Changing a nanobody against a DUF4387 domain-containing protein

The target was a DUF4387 domain-containing protein, with this sequence: MRLEDLCAVCRSKNAGPFLITLDMIFKDPAAYGVVAAGRLITRELVADRYRIPPDDVVAIEYIDGLNAVKASYKRRVPAGSPGDPDCYGMNQEAPLLDISFPAELFNR

The starting nanobody, numbered sequentially along its chain, was: DVQLQESGGGLVQAGGSLRLSCAASGSISSFLLMGWWRQAPGKEREFVARITSSGSIRLADSVKGRFTISIDSAENTLALQMNRLKPEDTAVYYCFALSSSFYWGQGTQVTVSS

In silico complex, binder last:
């Protein structure tokens, strides 16, 4: 099952001029519980998908009350600067959404 | 396709120890994370432990202080050292790994008798 199919919402936005935040809100609390139990969305995974050093992934937060994971990482180009292709930090979620989880994690 | 093969399962008395191994068909250094899940009869699969390529470890609360996860790069294996085993640890233990996708092994049975 792809992460895109597990999320009700998966979107990016700026967190100030230097960071992008990716919000992953899960459709099903049980699916969130599986991913959260192992903390399967990791700094290394985000760094690999976005082709950045792991140290540029500044936070991964699991928010149980919202069934959500929030990842924050450094922008390559500061928001609103010359060479910024997306000054609002929108549409940055695609690289992470392609992750596939085994269906057996979620089936009974 | 990545192939994962578990070994080291068996029958042990409560308080005993077992060491599980997971061999990978590709280089273990190519994975972003590896770990263990388990499934007891009539229950859902339960997270046990995982280790990332940078060495970050997470253990389930139920096994902290008793289980240790490690990677042996020379043997190209993931290991789970299980100490002070309890009947509640009885399950099929599955190795898993992440690269471009998640992969499972076929599982190895661990049975802890009282």
């Amino acid at each position: 099952m792809r992460l895109e199919d597990l999320c009700a919402v998966c979107r990016s936005k700026n967190a100030g001029p230097f960071l992008i935040t990716l919000d992953m809100i899960f459709k099903d609390p049980a699916a969130y519980g599986v991913v959260a139990a192992g903390r399967l969305i990791t700094r290394e995974l985000v760094a690999d998908r976005y082709r950045i050093p792991p140290d540029d992934v500044v936070a991964i937060e699991y928010i149980d009350g919202l069934n959500a994971v929030k990842a924050s990482y450094k922008r390559r180009v500061p928001a609103g600067s010359p060479g910024d292709p997306d000054c609002y930090g929108m549409n940055q979620e695609a690289p992470l959404l392609d992750i596939s989880f085994p269906a057996e994690l979620f089936n009974r | 396709d990545v192939q994962l093969q578990e070994s080291g399962g068996g029958l042990v008395q409560a308080g005993g120890s077992l060491r599980l191994s997971c061999a990978a068909s590709g280089s273990i250094s190519s994975f972003l994370l590896m770990g263990w899940w388990r499934q007891a009869p009539g229950k859902e699969r339960e997270f046990v432990a995982r280790i990332t390529s940078s060495g970050s470890i997470r253990l389930a609360d139920s096994v902290k202080g008793r289980f240790t996860i490690s990677i042996d790069s020379a043997e190209n294996t993931l290991a789970l050292q299980m100490n002070r085993l309890k009947p509640e640890d009885t399950a099929v233990y599955y190795c898993f790994a992440l690269s471009s996708s998640f992969y499972w092994g076929q599982g190895t049975q661990v049975t802890v008798s009282s």

All structures and outcomes here were computed rather than measured, so experiments might tell a different story.

The first mutant was R50→S + S54→A + R58→D, all in CDR2. Were it adopted, the model said, the target would be held about equally tightly. D58 replaced a repulsion from target R39 with a salt bridge, but S50 and A54 gave up hydrogen bonds to the target's G38 backbone and E44. Gain and losses may have cancelled, and the starting design remained the running best.

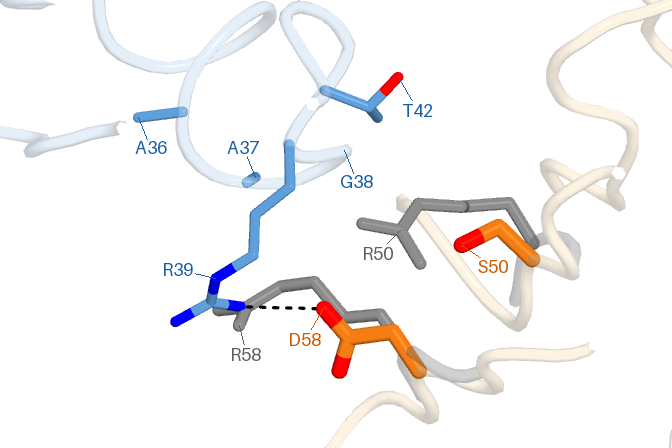
R58→D and R50→S near target G38 and R39, with old side chains gray, new ones orange and target residues blue. Only one of the repeated predictions is pictured each time, with dashes for its possible hydrogen bonds; the description keeps to bonds found in a majority of the models.

For R58→D + L98→E + F102→L, the predicted effect on binding was a decrease. In CDR3, L98 had rested on target L45, and F102 on target L40, F101 and P102. The mutant could not be placed reliably. Adding a charge and removing a ring probably suited this greasy surface poorly, though no single change could be blamed.

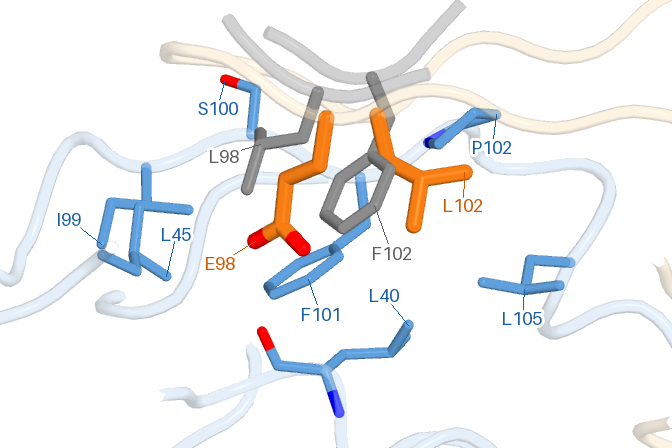
F102→L and L98→E, with target L40, L45, F101 and P102.

The CDR3 mutant S100→R behaved in the model as an improved binder and became the running best. Its backbone hydrogen bond to target R49 persisted, while binder R45 and F102 picked up contacts with target E104 and I99, respectively. The arginine itself made no new contact to explain the gain.

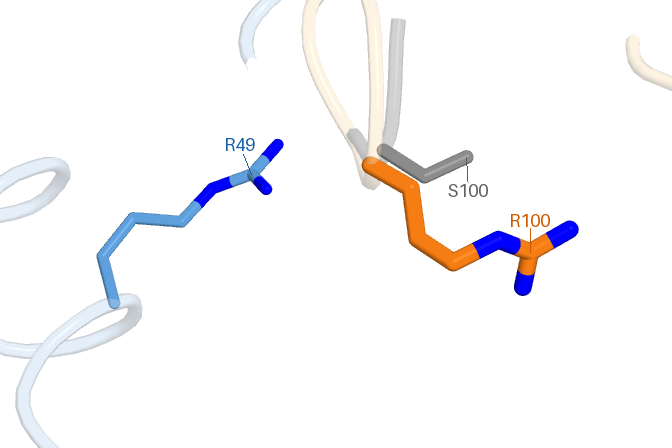
Binder S100→R beside target R49.

Had R58→L been added, the target would have been held about as tightly, by prediction. Leucine still lay against target G38 and R39. It removed the positive charge beside R39 but lost the hydrogen bond to the target's A37 backbone, perhaps an even trade. It was not kept.

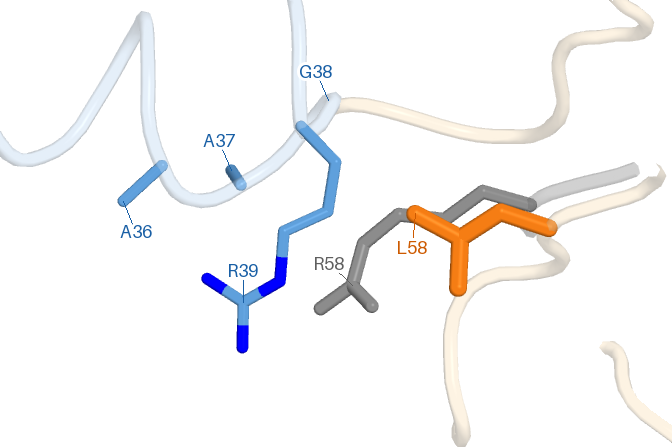
R58→L beside target A37, G38 and R39.

For F96→Y in CDR3, the computed effect was a large drop in binding. Phenylalanine had touched target L40, and with tyrosine no dependable arrangement of the complex emerged. One possible reason was that the extra hydroxyl lacked room or a polar partner.

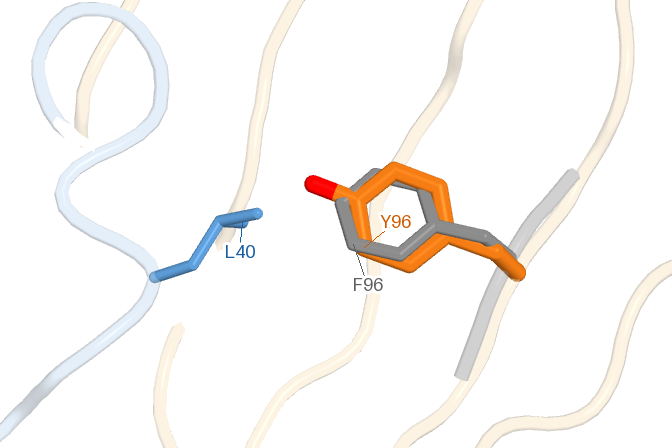
F96→Y beside target L40.

Mutant F102→W behaved as a stronger binder in the model and was carried forward. Phenylalanine had touched target L40, I99, F101 and P102. Tryptophan kept the last two and still hydrogen-bonded to the backbone of target S100. With fewer partners, its advantage may have come from how the broader ring fitted this loop.

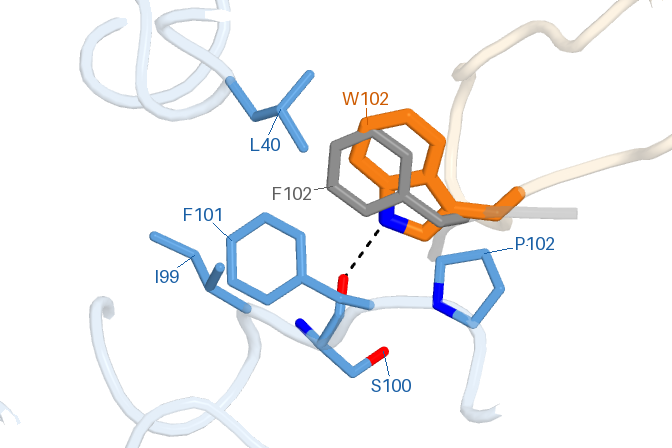
F102→W with target L40 and I99 through P102.

With R58→W adopted, the target was expected to be held more tightly, and this became the running best. Tryptophan kept arginine's hydrogen bond to the target's A37 backbone and its contacts with G38 and R39, without the like charge. Leucine had shed both charge and bond, so removing the repulsion while keeping the bond plausibly made the difference.

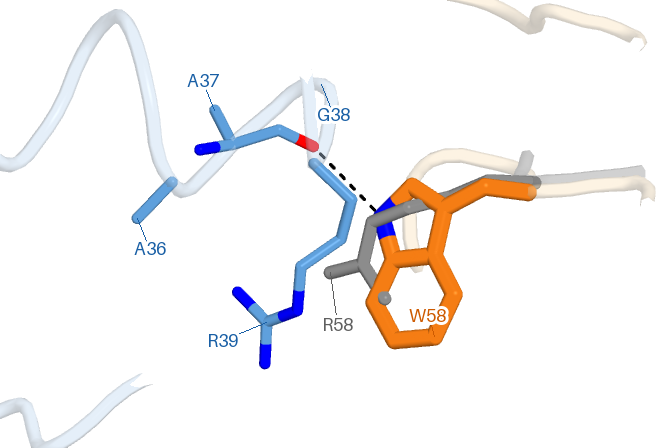
R58→W beside target A37, G38 and R39.

For L32→F in CDR1, predicted binding went down. Leucine had leaned on target L45 and D48, and phenylalanine reached E44 as well. The contacts did not explain the loss, although a bulky ring may have sat awkwardly against this helix.

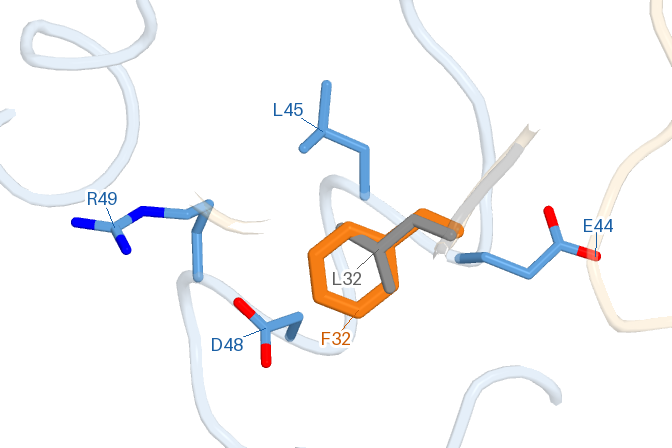
L32→F with target E44, L45 and D48.

Mutant R100→K was modelled as roughly equivalent to the running best. By now the arginine only grazed target R49, and lysine did the same, suggesting that either long, positive side chain would serve. Arginine stayed.

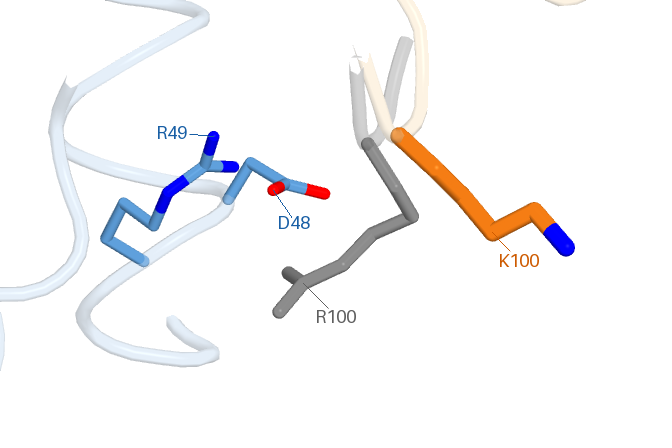
R100→K near target D48 and R49.

Had S101→E been adopted, the predicted hold on the target would have been much the same. Neither residue made a lasting contact from this CDR3 position, so the new charge presumably had little to act on. Serine stayed.

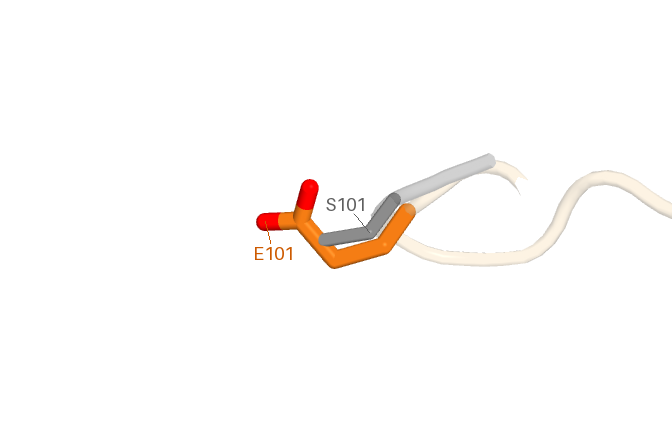
S101→E, with no target residue close enough to draw.

For W102→I, the computed result was a steep fall in binding. Isoleucine still touched target F101 and P102, and its backbone hydrogen-bonded to that of target S100. Since the partners were unchanged, shape was a likelier cause: a short, branched side chain could not offer the flat face of an aromatic ring.

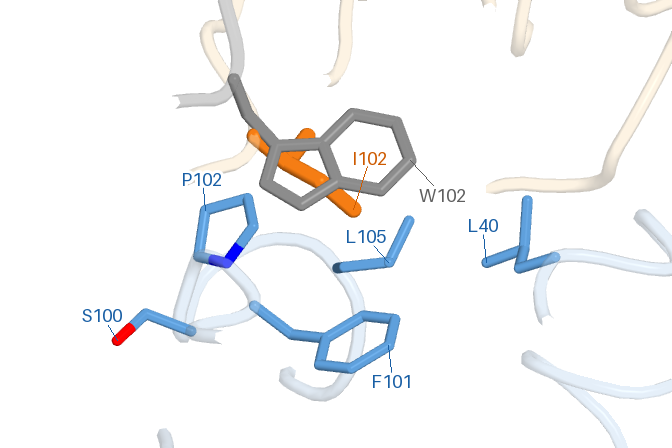
W102→I with target S100, F101 and P102.

Mutant R50→M behaved as a severely compromised binder in the model. Arginine had hydrogen-bonded to the backbone of target G38 and R39, which methionine's side chain could not do in the same way, and the mutant had no trustworthy placement. Yet serine had been tolerated here in the first mutant, so the lost bonds were an incomplete explanation.

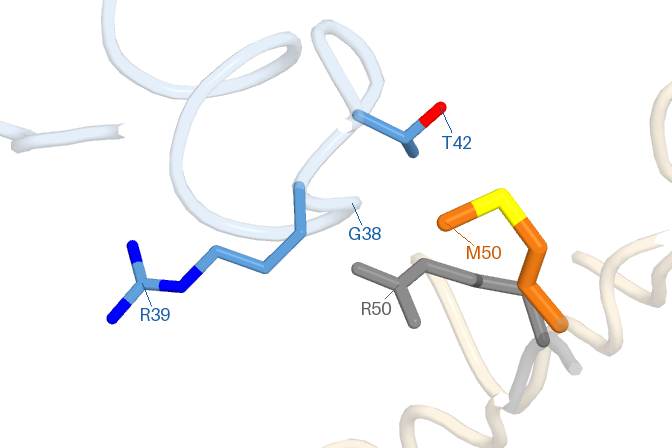
R50→M near target G38, R39 and T42.

Were L32→R + R100→A + W102→I adopted, the prediction ran, the target would be held far more weakly. R32 gained a salt bridge to target D48, but A100 had no stable contact, I102 kept only target P102, and binder L98 came away from target L45. Isoleucine at 102 had already been costly alone, making it the leading suspect.

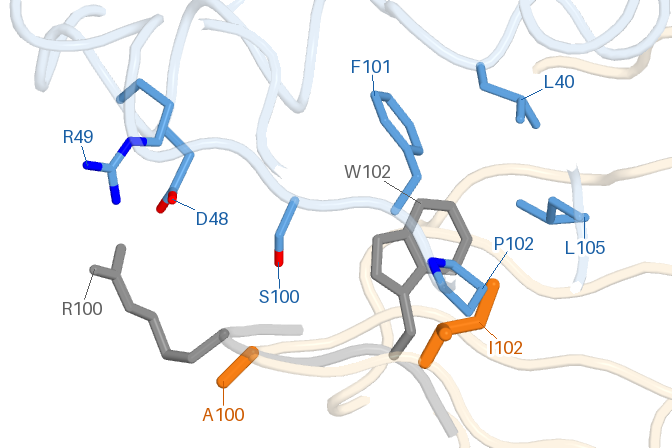
W102→I and R100→A, with target R49, F101 and P102.

For T52→N in CDR2, the predicted effect on binding was a decrease. Threonine had nestled against target T42 and E44 and hydrogen-bonded to E44. Asparagine kept the E44 interactions but left T42, and binder S54 sat less snugly against target E44. Threonine's compact branch may have fitted this spot better.

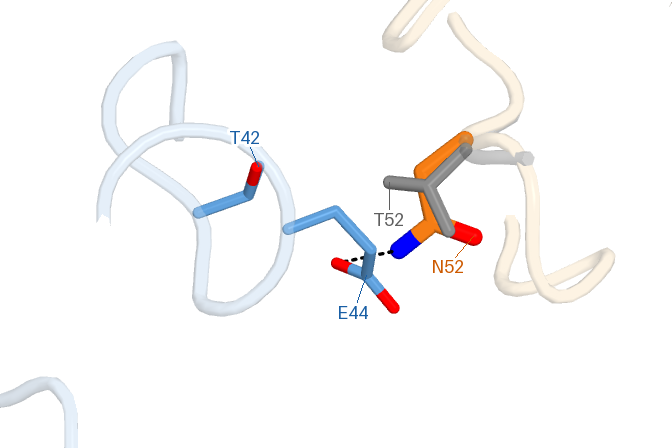
T52→N beside target T42 and E44.

Mutant R50→D behaved in the model much like the running best, and arginine stayed. Aspartate lost the hydrogen bonds to the target's G38 and R39 backbone and merely brushed G38 and L40. Those bonds therefore looked dispensable. Perhaps the position simply preferred a polar residue, which would fit arginine, serine and aspartate being tolerated while methionine was not.

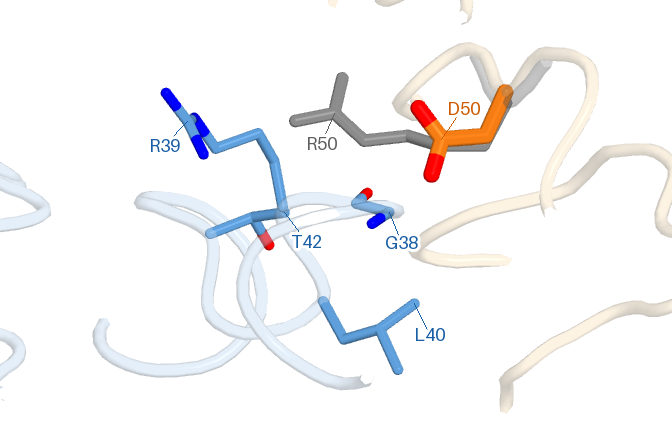
R50→D near target G38, R39 and L40.

Had L33→M + W58→R + W102→F been adopted, the modelled hold on the target would have been far weaker. M33, in CDR1, settled onto target L40, which leucine had only skimmed. But R58 brought back the like charge beside target R39, and F102 lacked the hydrogen bond to target S100. Undoing two earlier gains probably accounted for the fall.

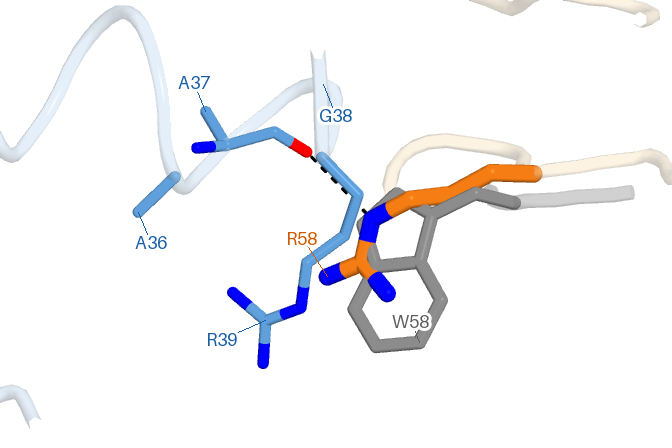
W58→R beside target A37, G38 and R39.

For S29→F + L32→V + L33→M, all in CDR1, the predicted effect on binding was an increase, and all three were kept. V32 touched target E44 as well as L45 and D48, and M33 made firmer contact with target L40. Position 29 had no consistent contact before or after. Meanwhile, the backbone of binder S99 gained a hydrogen bond to target R49, and W102 reached target L105 while losing its bond to target S100. The credit belonged to the combination, since none of these changes was tried alone.

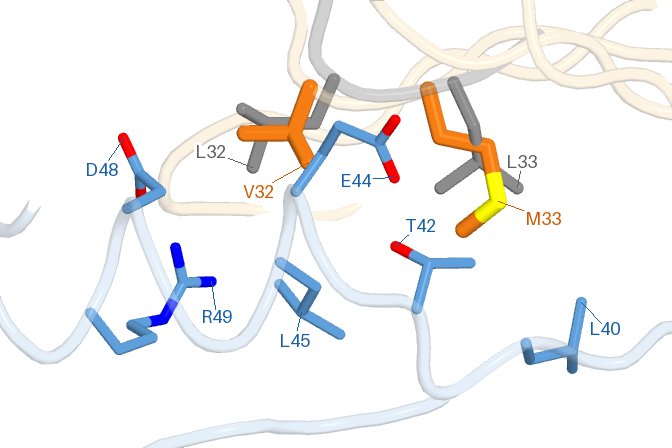
L32→V and L33→M, with target L40, E44, L45 and D48.

That mutant was the overall best, carrying S29→F + L32→V + L33→M + R58→W + S100→R + F102→W. It was predicted to bind far better than the starting design, with a confidently modelled interface. Its sequence was: DVQLQESGGGLVQAGGSLRLSCAASGSIFSFVMMGWWRQAPGKEREFVARITSSGSIWLADSVKGRFTISIDSAENTLALQMNRLKPEDTAVYYCFALSRSWYWGQGTQVTVSS

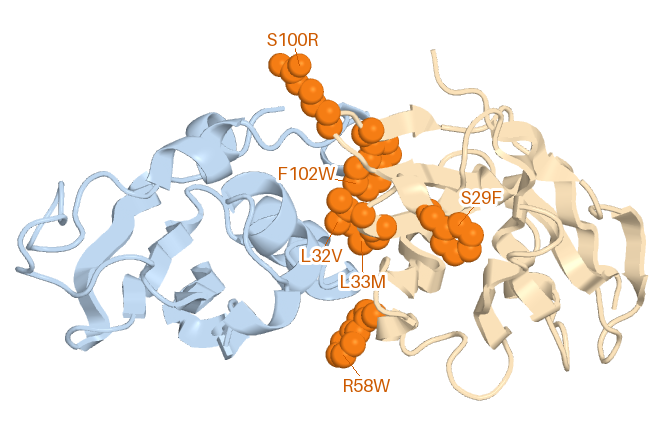
The whole final complex, with the target pale blue, the binder pale orange and the changed side chains as orange spheres.

So what did this target want? The predictions favored tryptophan at two binder positions: 102, against target L40, F101, P102 and L105, and 58, lying uncharged along target A37 to R39. Binder W37, F47, L98 and W104 supplied further hydrophobic contact. Around target E44, the predictions favored the small hydrogen-bonding T52, accompanied by S54. They also favored arginine or lysine at binder position 100, and V32 and M33 as a set with F29.

The changes to avoid in the binder, by the same predictions, were isoleucine at 102, tyrosine at 96 and methionine at 50, followed by phenylalanine at 32 and asparagine at 52. Neither mutant that gained a salt bridge came out ahead, though both carried other changes. On the whole, the predictions favored well-fitted hydrophobic side chains with hydrogen bonds alongside them.